Designing a minibinder against a Bacillus SDR oxidoreductase

The target is a Bacillus NAD(P)-dependent oxidoreductase of the short-chain dehydrogenase/reductase (SDR) family, possibly one domain of the full protein. Its site combines a largely hydrophobic helical surface with the edge of a neighbouring strand.

Target sequence: MEKLVGKVAVITGAGGGLGKYIALRFAEEDAKLALCDINAEGLNETAELCKSKGADVFAKAFDATDIKQSTEFISDTVVQYQTIDILVNLAMAIEPPHSFLDHTRETLDKSYQTGLVTTWDFMKLCYPYLKENGGKIINFGSGSGNEGQEGYAAYAAIKKRDIVCVINQLRDIF

Starting binder, 65 residues: LDYEIDDDGDGLIKVRIYDGPIFAVTADVLSYIFSKYPDLSGIINIELKDTDEEKLIFVQLINEN

Backbone model:
Amino acid sequence: MEKLVGKVAVITGAGGGLGKYIALRFAEEDAKLALCDINAEGLNETAELCKSKGADVFAKAFDATDIKQSTEFISDTVVQYQTIDILVNLAMAIEPPHSFLDHTRETLDKSYQTGLVTTWDFMKLCYPYLKENGGKIINFGSGSGNEGQEGYAAYAAIKKRDIVCVINQLRDIF
Amino acid sequence: LDYEIDDDGDGLIKVRIYDGPIFAVTADVLSYIFSKYPDLSGIINIELKDTDEEKLIFVQLINEN
């Protein structure tokens, strides 16, 4: 049950939803946690729950699309814990689904920034430590809730191909 | 929770959820992956599908070892 003893996990999007569930599970498995989210209230709730399970927690609320703050957060994590073994990228997975009619050009651009760019930034920042440790990156896809029912089978086939393309582009990092 | 994990060892895992919250099943799936593949070094890509008709989790393991 203590699968993560001595492991340092960075979790983005930890302030609610799936990120909260994952942070709590990692706390139960004795990981050391570096948590971030733009929502300070939700993040503090997650951090307190993880601490109540005995976990060591470092938490900071900021907008993960701000590369300066993301860089500082990873630097501070390494000061606190000396290493990083696991990166969980969740910023995109915690947003509620948007109907097509609710999307604007701005919300589309925001989804791209919070999903792909943030994932890429954190992978680059954590890479030196993950490579040294033989670590793990856990990435979540973001598109499943916004697709129409009629195109769902085609969407699933397209998403599988897109996932493979992204993975192939990122394999050189490890 | 009521779900089925289909893992043939080819780096692709499909989870079909019959009952229970997809977030709780996702946490179970991660525990499964860490238990079965403790030496995995690389990337775990996960996609969640949560619709009125079905709940699925798709996992791709990219092991650098």

The binder lays its first helix against target L18, Y21, I22 and R25, and pairs its third strand with the target backbone around I137 to G141. All structures and outcomes here come from computational modelling of the interface, not from measurement. Each round mutates the running best and is compared with it.

Q: What do F23->D and A27->P, both in the binder's first helix, do in round 1?

A: They are expected to enhance affinity, and this becomes the running best. D23 gives up the phenylalanine's contact with target G17, but stays against L18 and Y21 and hydrogen-bonds to the L18 backbone. P27 trades the alanine's backbone hydrogen bond to target R25 for broader contact with Y21, I22 and R25, which plausibly suits its nonpolar ring. Either mutation could be responsible.

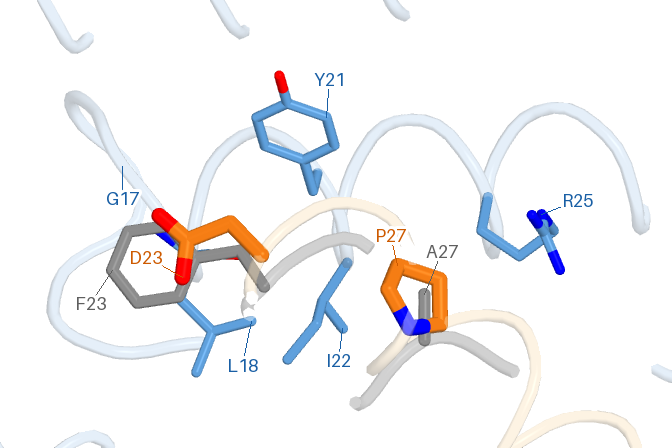
F23->D and A27->P near target G17, L18, Y21, I22 and R25, with old side chains gray, new ones orange and target residues blue. Only one of the repeated predictions is pictured each time, with dashes for its possible hydrogen bonds; the text counts only contacts that most of the models share.

Q: Round 2 combines D23->F with T26->V in the same helix. How does it fare?

A: The pair is predicted to be harmless but no help, and is not kept. F23 regains target G17 and loses the hydrogen bond. V26 adds target I22 to the threonine's contacts with L18 and F140, while binder P27 loses I22. These changes may cancel.

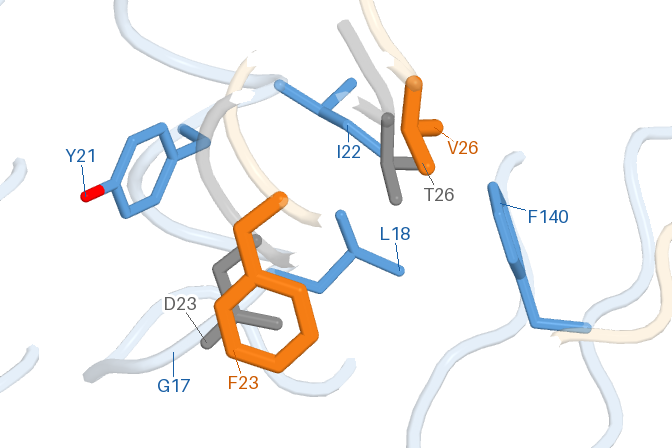
D23->F and T26->V near target G17, L18, Y21, I22 and F140.

Q: What follows from D23->I, Y37->Q, I46->F and T51->H in round 3?

A: The set is expected to reduce affinity sharply and is dropped. No reliable binding arrangement emerges. Binder I46 sits in the paired strand against target I138 and F140, where an aromatic ring may be too bulky, but the other mutations cannot be excluded.

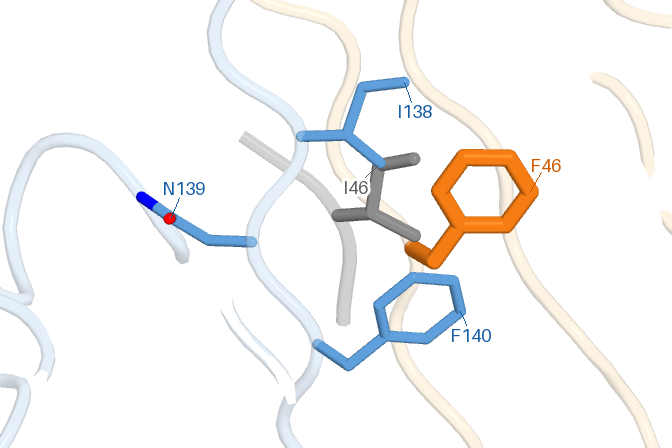
I46->F near target I138, N139 and F140.

Q: And S31->Y with D50->L in round 4?

A: This is predicted to be very harmful, leaves the binder's placement uncertain and is discarded. Helix residue S31 hydrogen-bonds to target R25 and E29, whereas strand residue D50 has no steady partner. Tyrosine may not fit the serine's polar niche.

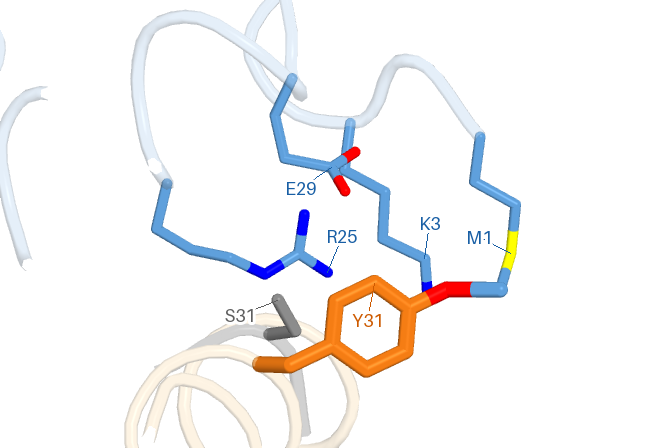
S31->Y near target M1, K3, R25 and E29.

Q: Round 5 brings P27->E and N45->L. What is the effect?

A: A large loss of affinity is expected, with no dependable model of the complex, so neither stays. Strand residue N45 only grazes target N139 and I167. The likelier cause is a charge replacing proline beside target Y21 and I22, even with R25 nearby.

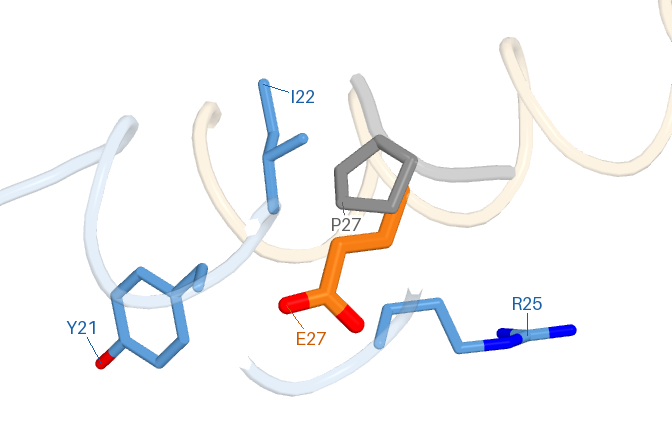
P27->E near target Y21, I22 and R25.

Q: How do D28->Q, L30->F, L40->Q and E64->M perform in round 6?

A: They are predicted to be very harmful and are set aside. The binder shifts position. Q28 reduces a salt bridge with target R25 to a hydrogen bond, and F30 exchanges target F26 for F140. In the loops, Q40 loses its hold on target K136, and M64 moves from target F174 to Y127, L130 and G135. The new contacts apparently cannot replace the old.

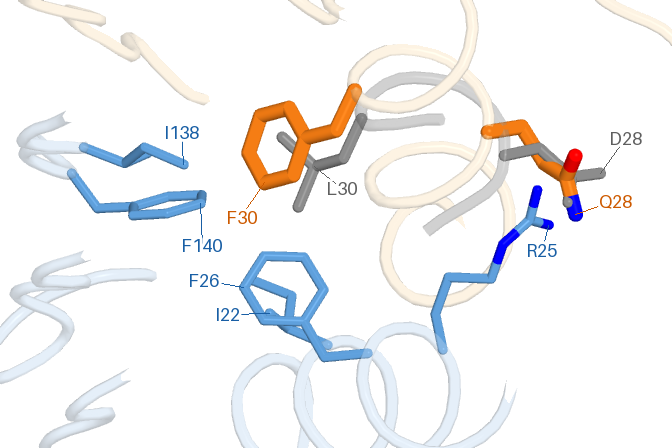
L30->F and D28->Q near target I22, R25, F26, I138 and F140.

Q: What about G42->D and T51->E in round 7?

A: They are expected to reduce affinity greatly, yield no trustworthy placement and are not retained. Binder T51 has no steady contact, but G42, just before the paired strand, makes backbone hydrogen bonds with target G135 and I137. That close approach may require glycine's small size or flexibility.

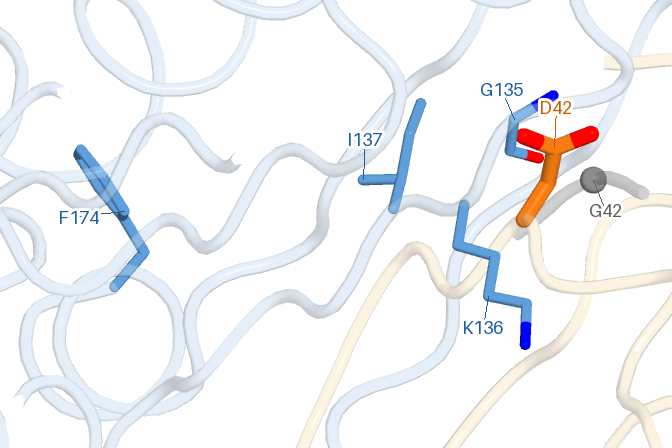
G42->D near target G135, K136, I137 and F174.

Q: Round 8 introduces L30->V, Y37->M, K49->F and F58->H. What happens?

A: The combination is predicted to be very harmful and is dropped, with the binding arrangement unresolved. Binder Y37 and F58 are marginal to the interface, and K49 touches target G148. L30 nestles among target I22, F26 and I138, which the shorter valine may fail to reach.

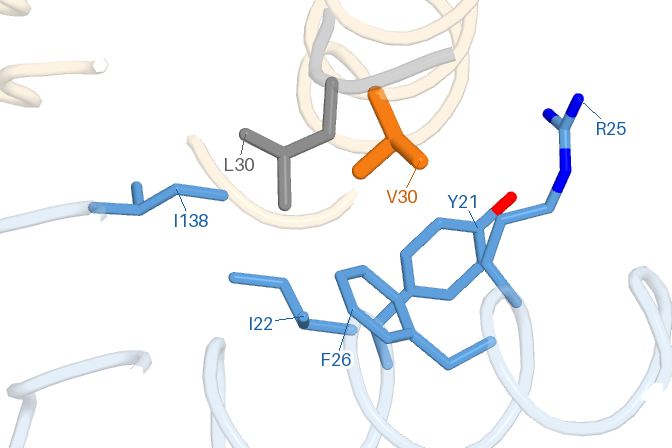
L30->V near target Y21, I22, R25, F26 and I138.

Q: What do P27->S and E64->L do in round 9?

A: They are expected to reduce affinity, so the running best stands. S27 makes a backbone hydrogen bond to target R25 but loses I22, and binder L30 loses target F26. L64 adds target R171 to its F174 contact. Thinner hydrophobic packing along the helix is a plausible cause.

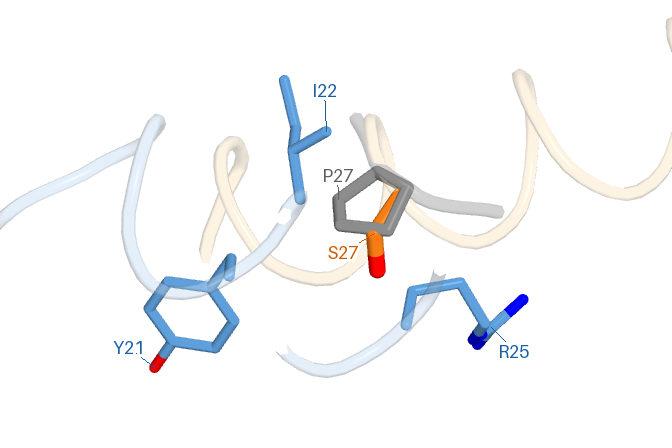
P27->S near target Y21, I22 and R25.

Q: And A24->V with T51->S in round 10?

A: These are predicted to be harmless, without a gain, and are not adopted. Helix position 24 touches target Y21 with either side chain, and position 51 still has no steady partner.

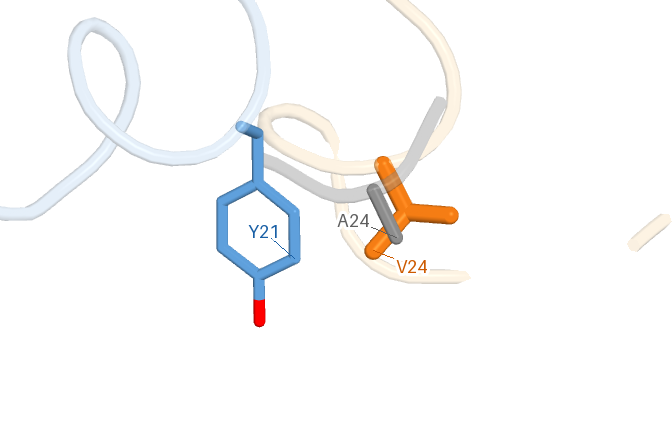
A24->V beside target Y21.

Q: Round 11 pairs D23->N with L30->S. How does that turn out?

A: Affinity is expected to fall steeply, no convincing complex forms in the model, and the pair is discarded. Asparagine preserves the aspartate's shape beside target L18. Serine is the stronger suspect, since it puts a small polar group in the hydrophobic patch of target I22, F26 and I138.

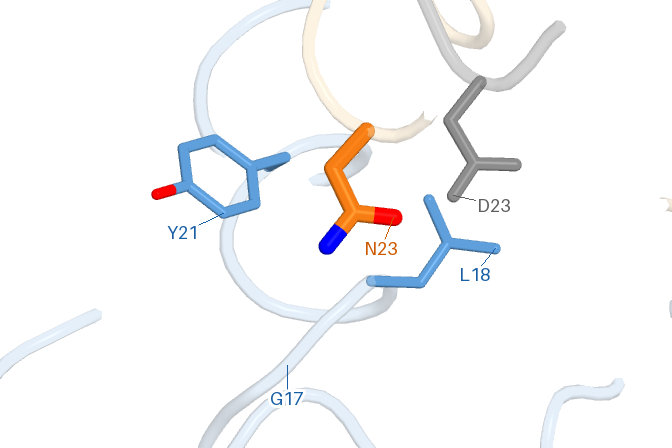
D23->N near target G17, L18 and Y21.

Q: What comes of D23->Q, N45->D, L48->F and E64->R in round 12?

A: Affinity is expected to stay about the same, and the running best holds. Q23 loses the hydrogen bond to target L18, D45 remains peripheral, and strand residue F48 reaches L18 as well as F140. R64 hydrogen-bonds to the backbone of target R171 but brings like charges together. Gains and costs seem to balance.

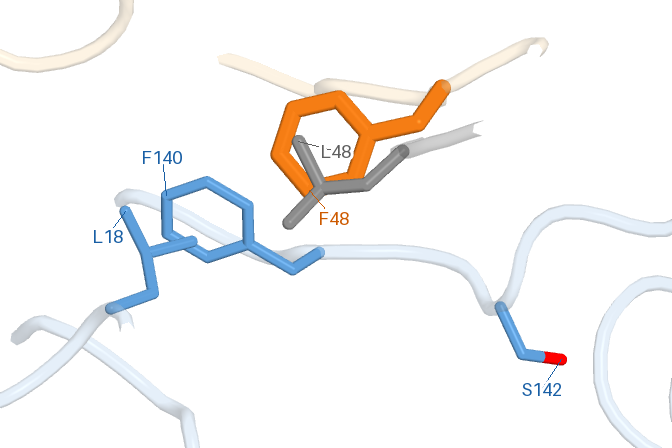
L48->F near target L18, F140 and S142.

Q: How do A24->S and S31->R fare in round 13?

A: They are predicted to be harmful and are left behind. S24 loses contact with target Y21. R31 gains target M1 and a salt bridge with E29, but forfeits the hydrogen bond to R25. The salt bridge apparently does not repay those losses.

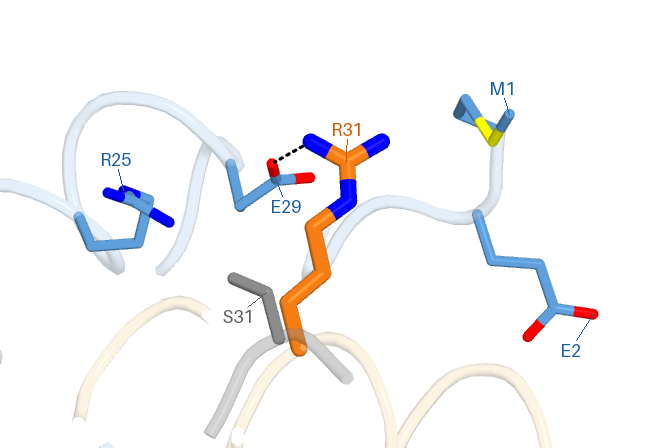
S31->R near target M1, E2, R25 and E29.

Q: Round 14 makes A24->L, L40->M, I43->S and I62->Y. What results?

A: The set is predicted to be harmless, no more, and is not kept. L24 still touches target Y21, and M40 keeps the backbone hydrogen bond to K136. In the strands, S43 largely lets go of target I137 while Y62 settles against I167. A new salt bridge from binder K49 to target E147 may also offset the loss.

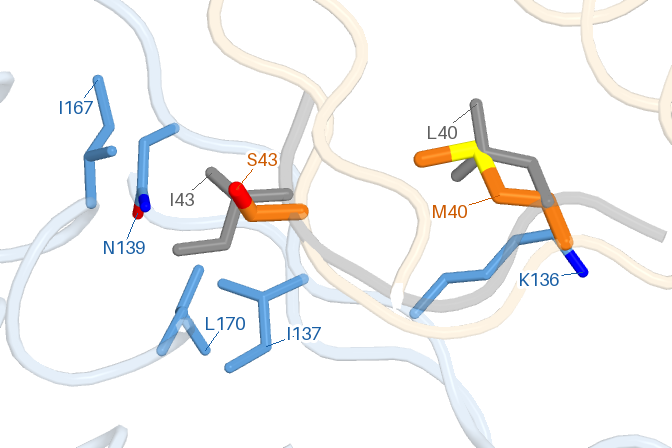
I43->S and L40->M near target K136, I137, N139, I167 and L170.

Q: What about Y37->W and I46->V in round 15?

A: The pair is expected to reduce affinity and is dropped. Loop position 37 only brushes target K136 either way. V46 keeps the backbone bonds to target N139 and G141 and the F140 contact, but loses I138. Which mutation matters is unclear.

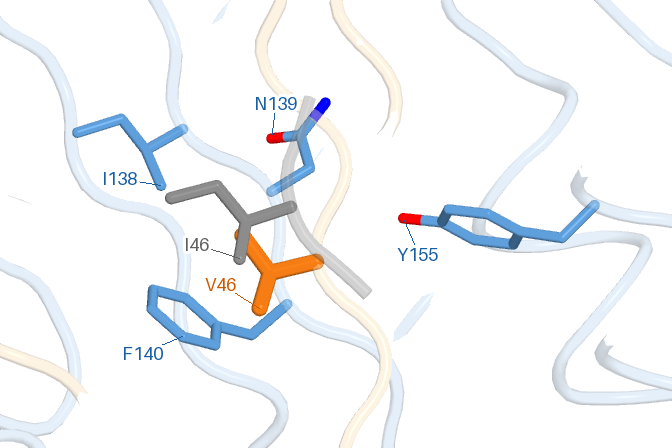
I46->V near target I138, N139, F140 and Y155.

Q: Round 16 combines A24->E, I46->V, E47->D and E64->L. What is the outcome?

A: Together they are predicted to be helpful, giving a new running best. E24 stays on target Y21, V46 again keeps the strand pairing without I138, and D47 skims target G141 instead of E147, perhaps easing repulsion. L64 moves from target F174 to I167 and R171, a reasonable setting for a nonpolar side chain. V46 and L64 each appeared in a losing pair, so their effects may depend on context, and no single mutation earns the credit.

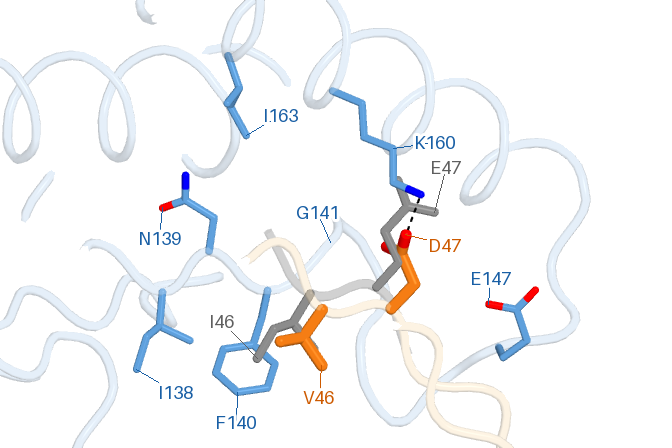
I46->V and E47->D near target I138, N139, F140, G141, E147, K160 and I163.

Q: What do P38->S and K49->L do in round 17?

A: Little change in affinity is expected, and neither is adopted. Loop residue S38 gains a backbone hydrogen bond to target K136, while L49 leaves target E147 for glancing contacts around S144. This looks like an even trade.

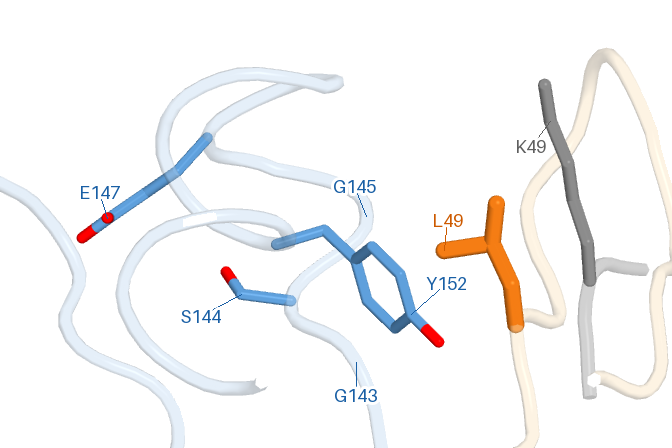
K49->L near target G143, S144, G145, E147 and Y152.

Q: And L30->E, L40->I, S41->E and L64->Y in round 18?

A: They are predicted to be very harmful and are discarded, with no reliable placement found. The loop mutations alter residues that meet target K136, G134, I167 and R171. Glutamate at binder position 30 would bury a charge against target I22 and I138, a likely but unproven cause.

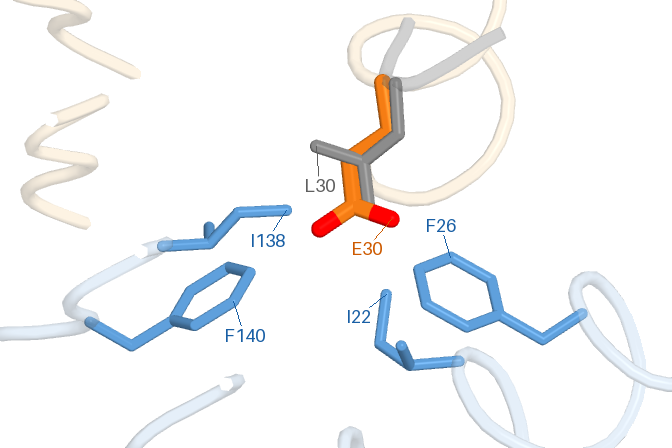
L30->E near target I22, F26, I138 and F140.

The best design overall comes from round 16 and carries F23->D, A24->E, A27->P, I46->V, E47->D and E64->L. It is expected to have far higher affinity than the start, and its interface is modelled with confidence.

Final sequence: LDYEIDDDGDGLIKVRIYDGPIDEVTPDVLSYIFSKYPDLSGIINVDLKDTDEEKLIFVQLINLN

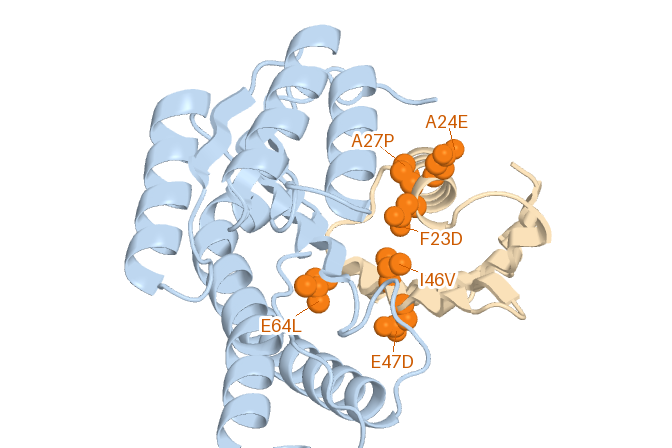
The whole final complex, with the target pale blue, the binder pale orange and side chains that differ from the start as orange spheres.

The predictions favor a binder helix that fills the target's hydrophobic patch: proline at 27 against target Y21 and I22, leucine at 30 against I22 and I138, and F34, never varied, against L4, F26 and I138. Beside these, binder D28 and a small polar S31 engage target R25. They also favor backbone pairing through binder G42, I44 and an aliphatic residue at 46, with leucine at 64 against target I167 in the best design. Binder positions 23 and 24 accept varied side chains.

Avoid replacing L30, since every round that does so is predicted to be very harmful. Polar residues at 27, large ones at 31, an aromatic at 46 and aspartate at 42 also appear only in weaker predicted designs. Each of these warnings rests on mutations made in combination.